Sequence variants of a minibinder against a PadR-family transcription regulator

The target is a bacterial protein containing a PadR N-terminal domain, modelled with this sequence: MSEKDKFLGEFEQMTMLALLQLDNEAYGAAIRQLLAEQVNRNVAIGALYSTLERLERKGMVESRLGEATAQRGGRAKRYFKVTAQGHSALKRARQAMDTLWQGLSVRHSLSQEG

The starting design is a helical minibinder of 67 residues: PISEEDLSEEELDSAFSIAHYLFKGFRAGFEAAGDGNAAAHAKELVRRFFRARGYSEELIEEMVKAL

Co-folded model of the target and the binder:
């Protein structure tokens, strides 16, 4: 069973959603900042980069060298984006969650206070 | 030695980005030379690069773990 077809963990999904909110082009510090600010998730830089590398190996994100090159030792920035495959995986995960939430609404009448 | 706490967010991002591209370049070179251990040898060169720049072993291993 392929790992890429089976499961995106919660943190993997959050990381990818953060990338999409950042106009599908961001470096690690920007992702860390967004997660801390919007979902109160404080992530060690090493853990984030390990997750990004795993996502890239799975084809869910891709990266490229940004404004400066690593060859000069200066401001090297690796930019990440969600791939088409990653976007499809996120949509499937959202659809599954929406279906389960909708099942609660149909059965329990979410308009209890209204 | 330079630890994670000694670097700004931007400096940490830069270090992890440099490690990634150095690793890819070193690995490609070892692969072209027929090295069956290209990844391991490339990681050692990345360690040497950051060690020469005064990085702590703890921070170096965090970067290498993400390769």
């Amino acid at each position: 069973m392929s790992e890429k077809d089976k499961f995106l963990g919660e943190f993997e999904q959050m990381t990818m959603l953060a990338l999409l909110q950042l106009d599908n082009e961001a470096y690690g510090a920007a992702i860390r900042q967004l997660l801390a600010e919007q979902v109160n998730r404080n992530v060690a830089i090493g853990a984030l980069y390990s997750t990004l590398e795993r996502l890239e190996r799975k084809g869910m994100v891709e990266s490229r060298l940004g404004e400066a090159t690593a060859q000069r030792g200066g401001r090297a920035k690796r930019y990440f984006k969600v791939t088409a495959q990653g976007h499809s995986a996120l949509k499937r995960a959202r659809q599954a969650m929406d279906t389960l939430w909708q099942g609660l609404s149909v059965r329990h009448s979410l308009s209890q206070e209204g | 030695p330079i630890s994670e706490e000694d670097l700004s967010e931007e400096e940490l991002d830069s270090a992890f980005s440099i490690a990634h591209y150095l690793f890819k370049g070193f690995r490609a070179g070892f692969e072209a030379a027929g090295d069956g251990n290209a990844a391991a040898h490339a990681k050692e060169l990345v360690r040497r690069f950051f060690r020469a720049r005064g990085y702590s072993e703890e921070l170096i291993e965090e970067m290498v773990k993400a390769l």

The site combines helical target residues, including A29, R32, I45, G46, Y49 and E53, with strand and loop residues around L65 and the basic stretch from R75 to R78. Binder helix 1 supplies most of the starting contacts, and helix 3 reaches target Y49. All structures and binding outcomes here are computational estimates, and none has been measured. Each mutant is made from and compared with the baseline, the best design up to that point.

H20D replaces a helix 1 histidine that hydrogen bonds to target R78 and rests against it. Predicted binding after this replacement is reduced, and the baseline stands. Binder D20 forms a salt bridge with R78 but lies near target E53, while binder K24 comes close to R78. These like-charge pairings probably outweigh the new bridge.

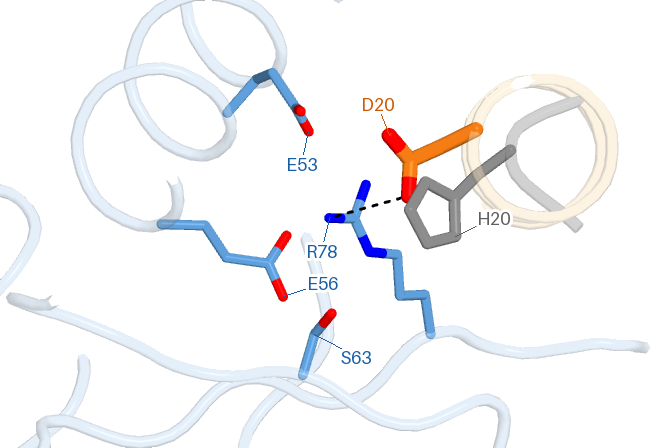
H20D beside target E53 and R78, with the old side chain gray, the new one orange and target residues blue. Here and below, any dashes link polar atoms that lie close in one sampled model; the discussion ignores those that don't recur across predictions.

E10D shortens a helix 1 glutamate that forms a salt bridge with target R75. As far as modelled binding goes, the replacement is beneficial, and this mutant becomes the baseline. Binder D10 pairs with both R75 and K77 of the target, and binder E4 and E11 gain bridges to target R32 and R75, respectively. The shorter side chain may position its charge better along the basic stretch in this background.

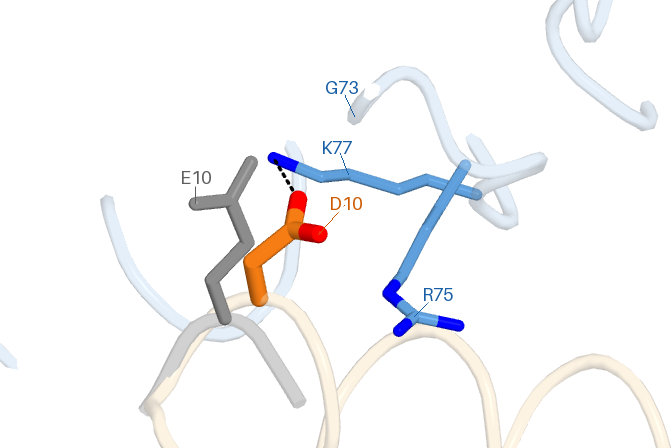
E10D with target G73, R75 and K77.

E11Q, D13E and L67Y are applied together. Binder E11 pairs with target R75, D13 sits against target G28 and A29 while hydrogen bonding to Y49 and the A29 backbone, and the backbone of binder L67 bonds to target R57. Against the baseline, the mutant is predicted to be weaker and is dropped. Q11 has no stable partner, E13 shifts toward target Y27 and K77, and Y67 meets target E53. Losing the A29 bond and the salt bridges of binder D10 may contribute, though no replacement is isolated.

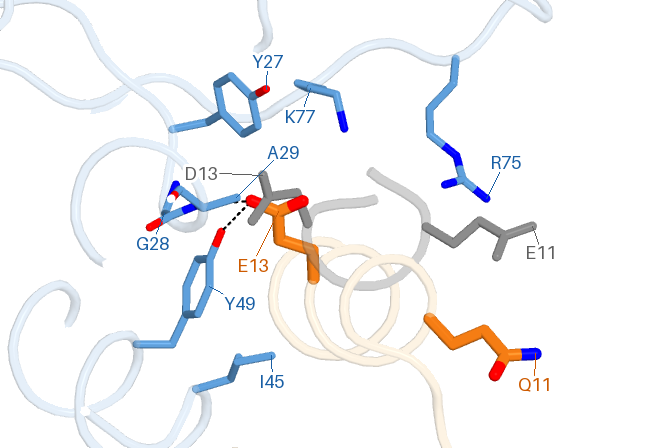
D13E and E11Q among target Y27, A29, Y49, R75 and K77.

D13T alone removes the carboxylate that binds target Y49 and the A29 backbone. The expected consequence is impaired binding, so D13 stays. Threonine keeps a bond to A29 and touches target Y27 and K77, but loses the bond to Y49. Aspartate seems to have the reach and the two acceptor oxygens needed to serve both partners.

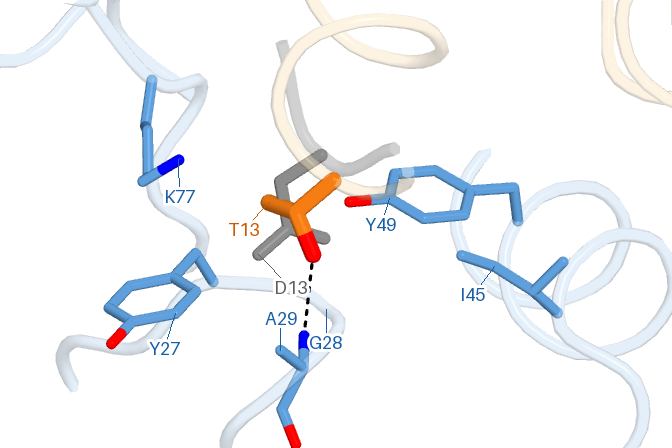
D13T with target Y27, A29, Y49 and K77.

E11D, A66E and L67I alter the binder's partner for target R75, a helix 3 alanine lying on target Y49 and S50, and the terminal leucine whose backbone bonds to target R57. Computed binding afterward is reduced, and none is kept. D11 still pairs with R75, and E66 bridges to R57 but leaves Y49, while I67 only grazes target E53. The new bridge may not repay those lost by binder E4 and D10, but the individual effects are unresolved.

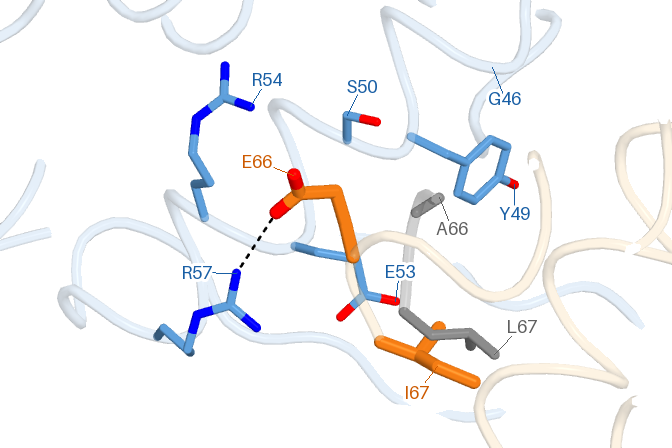
A66E and L67I near target Y49, S50, E53 and R57.

H20R, G29R and F49Y replace the binder histidine on target R78 and two residues, in helices 1 and 2, with no persistent target contact. For predicted binding, the combination is highly detrimental and is discarded. No reliable bound arrangement emerges. An arginine facing R78 could be repelled, or the other replacements could disturb the binder's fold.

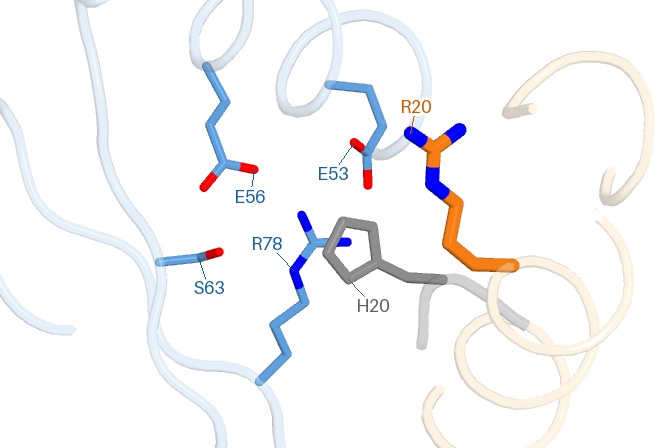
H20R with target E53, E56, S63 and R78.

S17Y enlarges a helix 1 serine that touches target K77 and hydrogen bonds to the R78 backbone. Relative to the baseline, modelled binding is far weaker, and serine remains. The ring contacts target L65, A76 and K77, but the backbone bond disappears, as does the bridge from binder E11 to target R75. A bulky group here may keep the helix from seating closely.

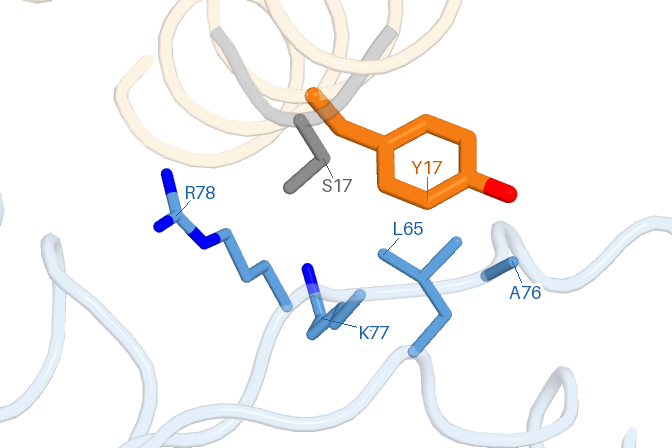
S17Y against target L65, A76, K77 and R78.

E62H changes a helix 3 glutamate that lies against target G46. What follows is a predicted impairment of binding, so the baseline is unchanged. Histidine makes no lasting target contact, and binder E4 loses its bridge to target R32. Glutamate may help hold helix 3 near the beginning of a target helix, where negative charge is generally welcome.

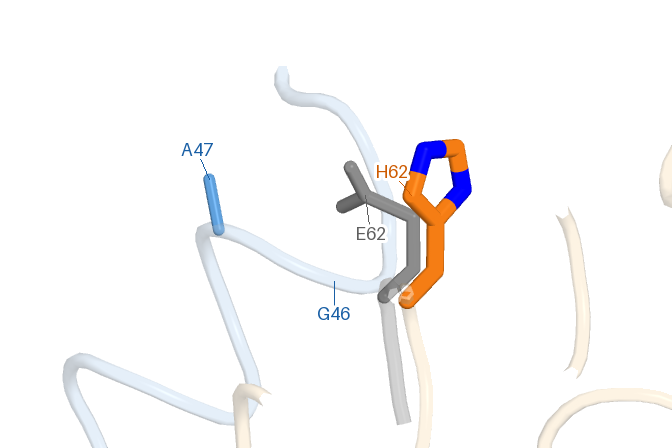
E62H beside target G46 and A47.

Y21S removes a helix 1 ring that rests on target L65 and hydrogen bonds to its backbone. Binding after the replacement is computed to be reduced, and tyrosine is retained. Serine finds no steady partner, and binder D10 and E11 both lose their bridges to target R75. It is probably too short to reach the target strand.

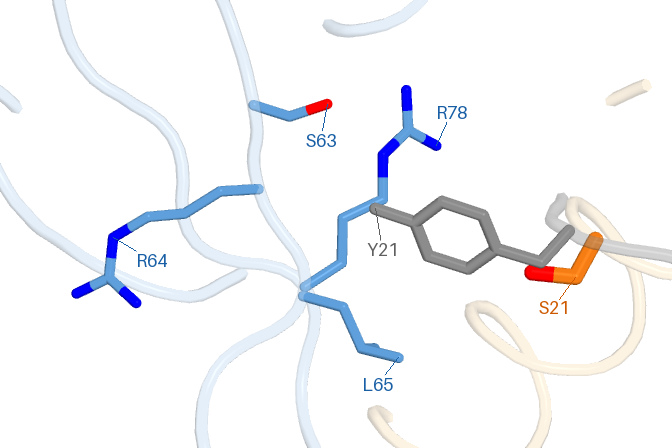
Y21S with target R64, L65 and R78.

E11Q, L12F and Y21L change helix 1 residues that contact target R75, I45 and L65, respectively. In terms of expected binding, the set is strongly detrimental and is not carried forward. The complex cannot be modelled with confidence. Removing a charge and the tyrosine hydroxyl while adding bulk near I45 could weaken several attachments at once, although their shares are unknown.

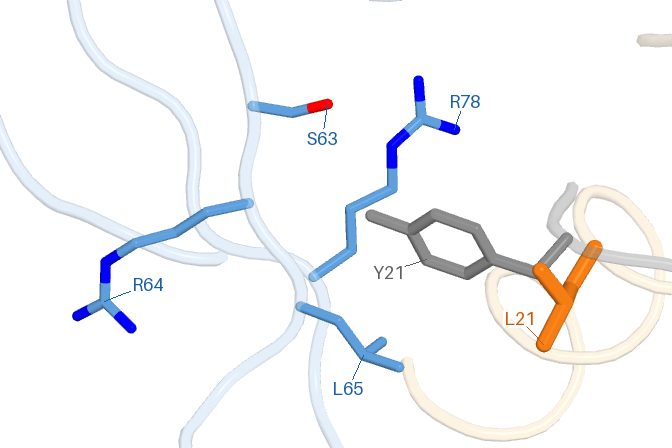
Y21L with target S63, R64, L65 and R78.

K65N replaces a helix 3 lysine that only brushes target S50. Compared with the baseline, predicted binding is stronger, and K65N joins E10D in the new baseline. Asparagine touches S50 just as lightly, and binder E4 loses its bridge to target R32, so the contacts do not explain the gain. Less positive charge near a basic surface is one possibility.

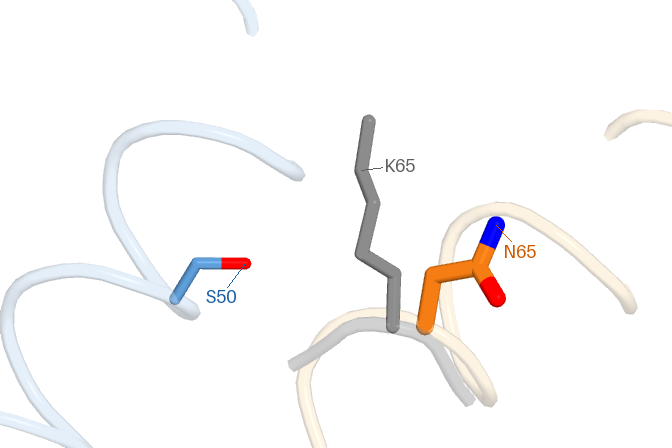
K65N beside target S50.

D13T, S14Q and E62D change the binder aspartate bonded to target A29 and Y49, a serine lying on target R75, and a glutamate that in this baseline hydrogen bonds to the target G46 backbone. The computed result is severely impaired binding, and the baseline holds. No dependable placement is found. D13T was unfavorable alone, and the other replacements may add to its cost.

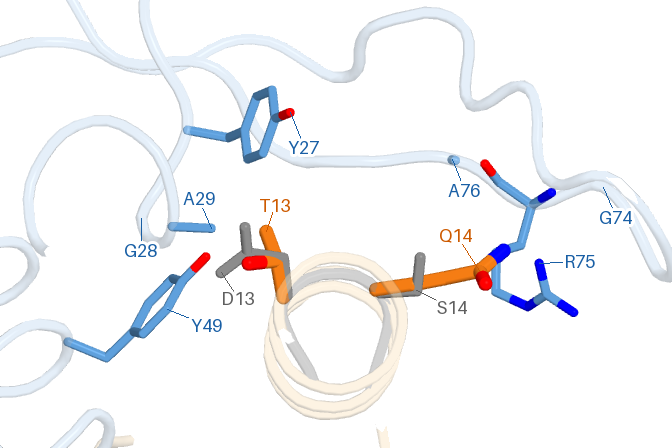
D13T and S14Q laid onto the earlier design's pose, near target A29, Y49 and R75.

F16L replaces a helix 1 phenylalanine that spans target I45, G46 and Y49. Predicted binding after this change is greatly reduced, so F16 stays. Leucine still reaches I45 and Y49 but not G46, and binder E62 loses its bond to that glycine. A broad, flat ring probably covers the surface exposed at glycine better than a branched side chain can.

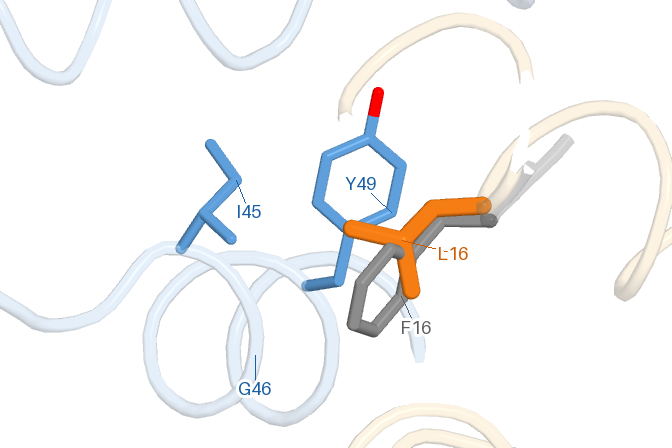
F16L against target I45, G46 and Y49.

D10E restores glutamate where the binder aspartate lies against target K77 and forms a salt bridge with it. As far as modelled binding goes, the reversal is detrimental, and the baseline keeps D10. Glutamate only skims target R72 and K77. The lost bridge is the likely cost, in agreement with the earlier comparison of these two acids.

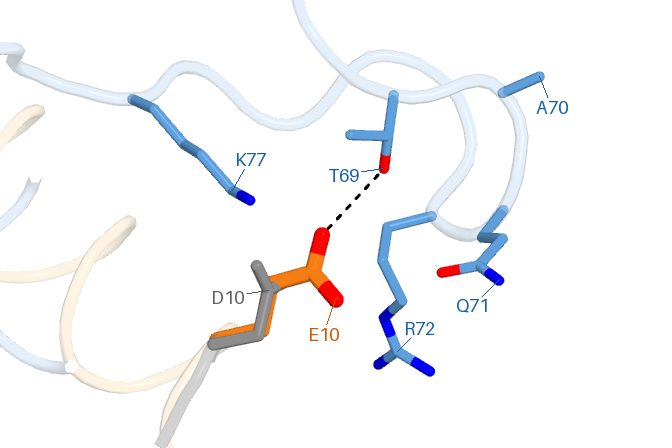
D10E near target Q71, R72 and K77.

H20Y puts a larger ring in place of the binder histidine that rests on target R78 and bonds to it. Against the baseline, binding is expected to be weaker, and histidine is kept. Tyrosine still lies on R78 but hydrogen bonds to target E56 instead. Although binder D13 and Y21 gain bonds to the target backbone, the compact histidine appears to suit the space beside R78 better.

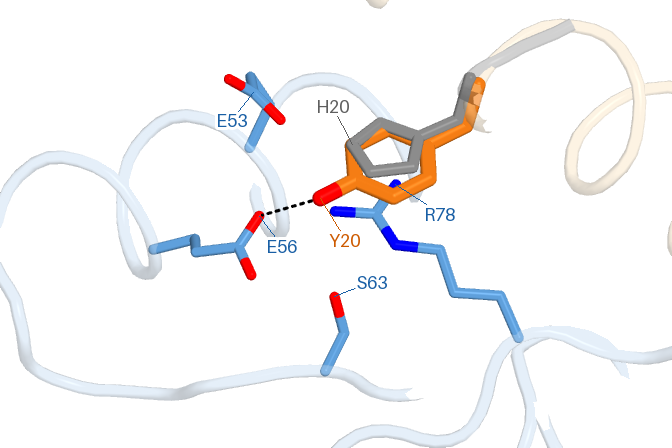
H20Y with target E53, E56 and R78.

S17W changes the binder serine that touches target K77 and R78 and bonds to the R78 backbone. An impairment of predicted binding follows, and the mutant is set aside. Tryptophan spreads over target L65, A76, K77 and R78 and bonds to the A76 backbone, but binder D13 and S14 lose contact with target G28 and R75, respectively. As with tyrosine, bulk may unsettle neighboring interactions.

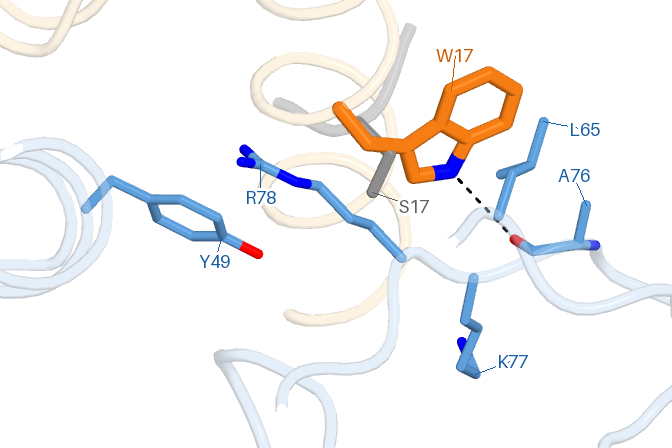
S17W against target L65, A76, K77 and R78.

L12I moves the branch point of a helix 1 side chain that contacts target I45. Computed binding afterward is essentially unchanged, and the baseline keeps leucine. Isoleucine also meets I45, while binder E4 takes over from E9 in pairing with target R32. Either aliphatic residue seems adequate for this hydrophobic contact.

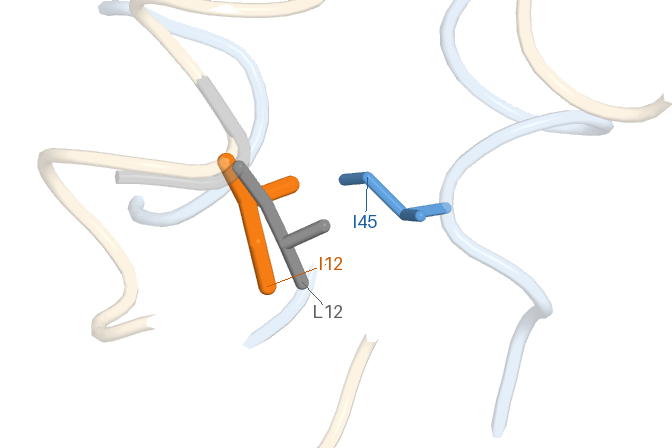
L12I beside target I45.

D13L puts a nonpolar side chain where the binder aspartate touches target G28 and bonds to target A29 and Y49. For modelled binding, this is highly detrimental, and D13 remains. The binder has no trustworthy bound position. Leucine resembles aspartate in shape, but its side chain cannot hydrogen bond, which likely leaves those polar target groups unsatisfied.

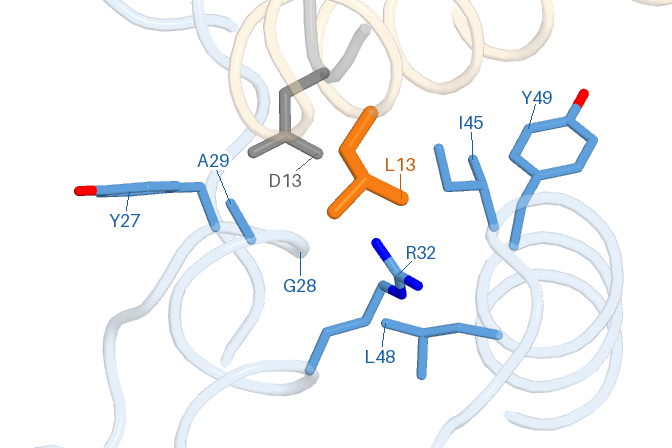
D13L with target G28, A29, I45 and Y49.

D10E, S17V and A32R change the binder aspartate paired with target K77, the serine bonded to the target R78 backbone, and a helix 1 alanine with no stable target contact. Relative to the baseline, predicted binding is stronger, and all three are kept. E10 bridges to K77 and bonds to target Y27, V17 rests on R78, and binder H20 gains a bond to target E53. The binder's new R32 has no steady partner. Since D10E alone was unfavorable, its companions presumably offset or alter its effect, but neither can be credited separately.

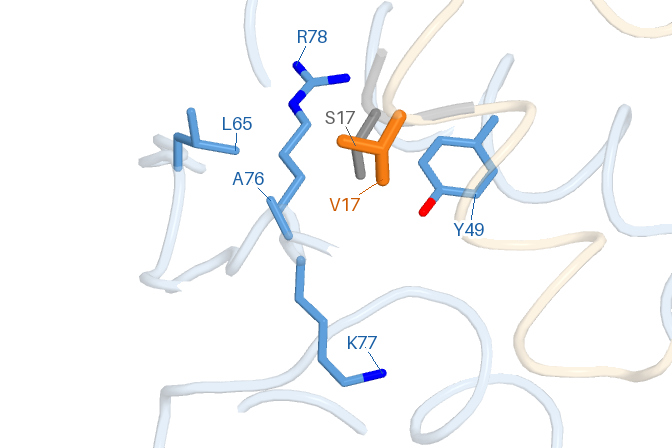
S17V with target Y49, L65, K77 and R78.

The best design overall carries S17V, A32R and K65N, with position 10 back at its starting glutamate. Its interface is modelled with confidence, and it is predicted to bind far better than the start: PISEEDLSEEELDSAFVIAHYLFKGFRAGFERAGDGNAAAHAKELVRRFFRARGYSEELIEEMVNAL

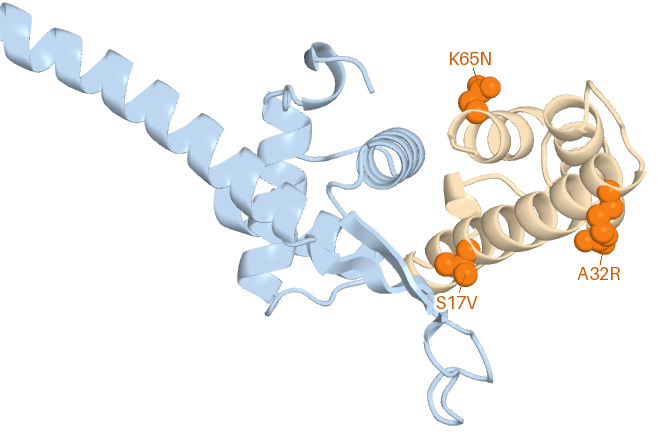
The final complex, with the target pale blue, the binder pale orange and side chains that differ from the start as orange spheres.

The predictions favor a binder whose first helix carries most of the interface. Single replacements support aspartate at binder position 13 for bonding to target A29 and Y49, phenylalanine at 16 across target I45, G46 and Y49, histidine at 20 beside target R78, and tyrosine at 21 against target L65. Acidic residues at binder positions 9, 10 and 11 complement target R32, K77 and R75, and the preferred length at 10 may depend on the surrounding sequence. Binder position 12 accepts leucine or isoleucine, while 17 suits a small residue, either serine or, in the combination tested, valine.

On binder helix 3, the predictions favor glutamate at 62 against target G46 and asparagine over lysine at 65, with alanine retained at 66 beside target Y49. Among binder replacements, they most strongly disfavor leucine at 13 or 16 and tyrosine at 17. They also weigh against threonine at 13, tryptophan at 17, aspartate or tyrosine at 20, serine at 21 and histidine at 62. Several of these make new contacts yet lower predicted binding, so an added contact is best judged alongside the interactions it displaces.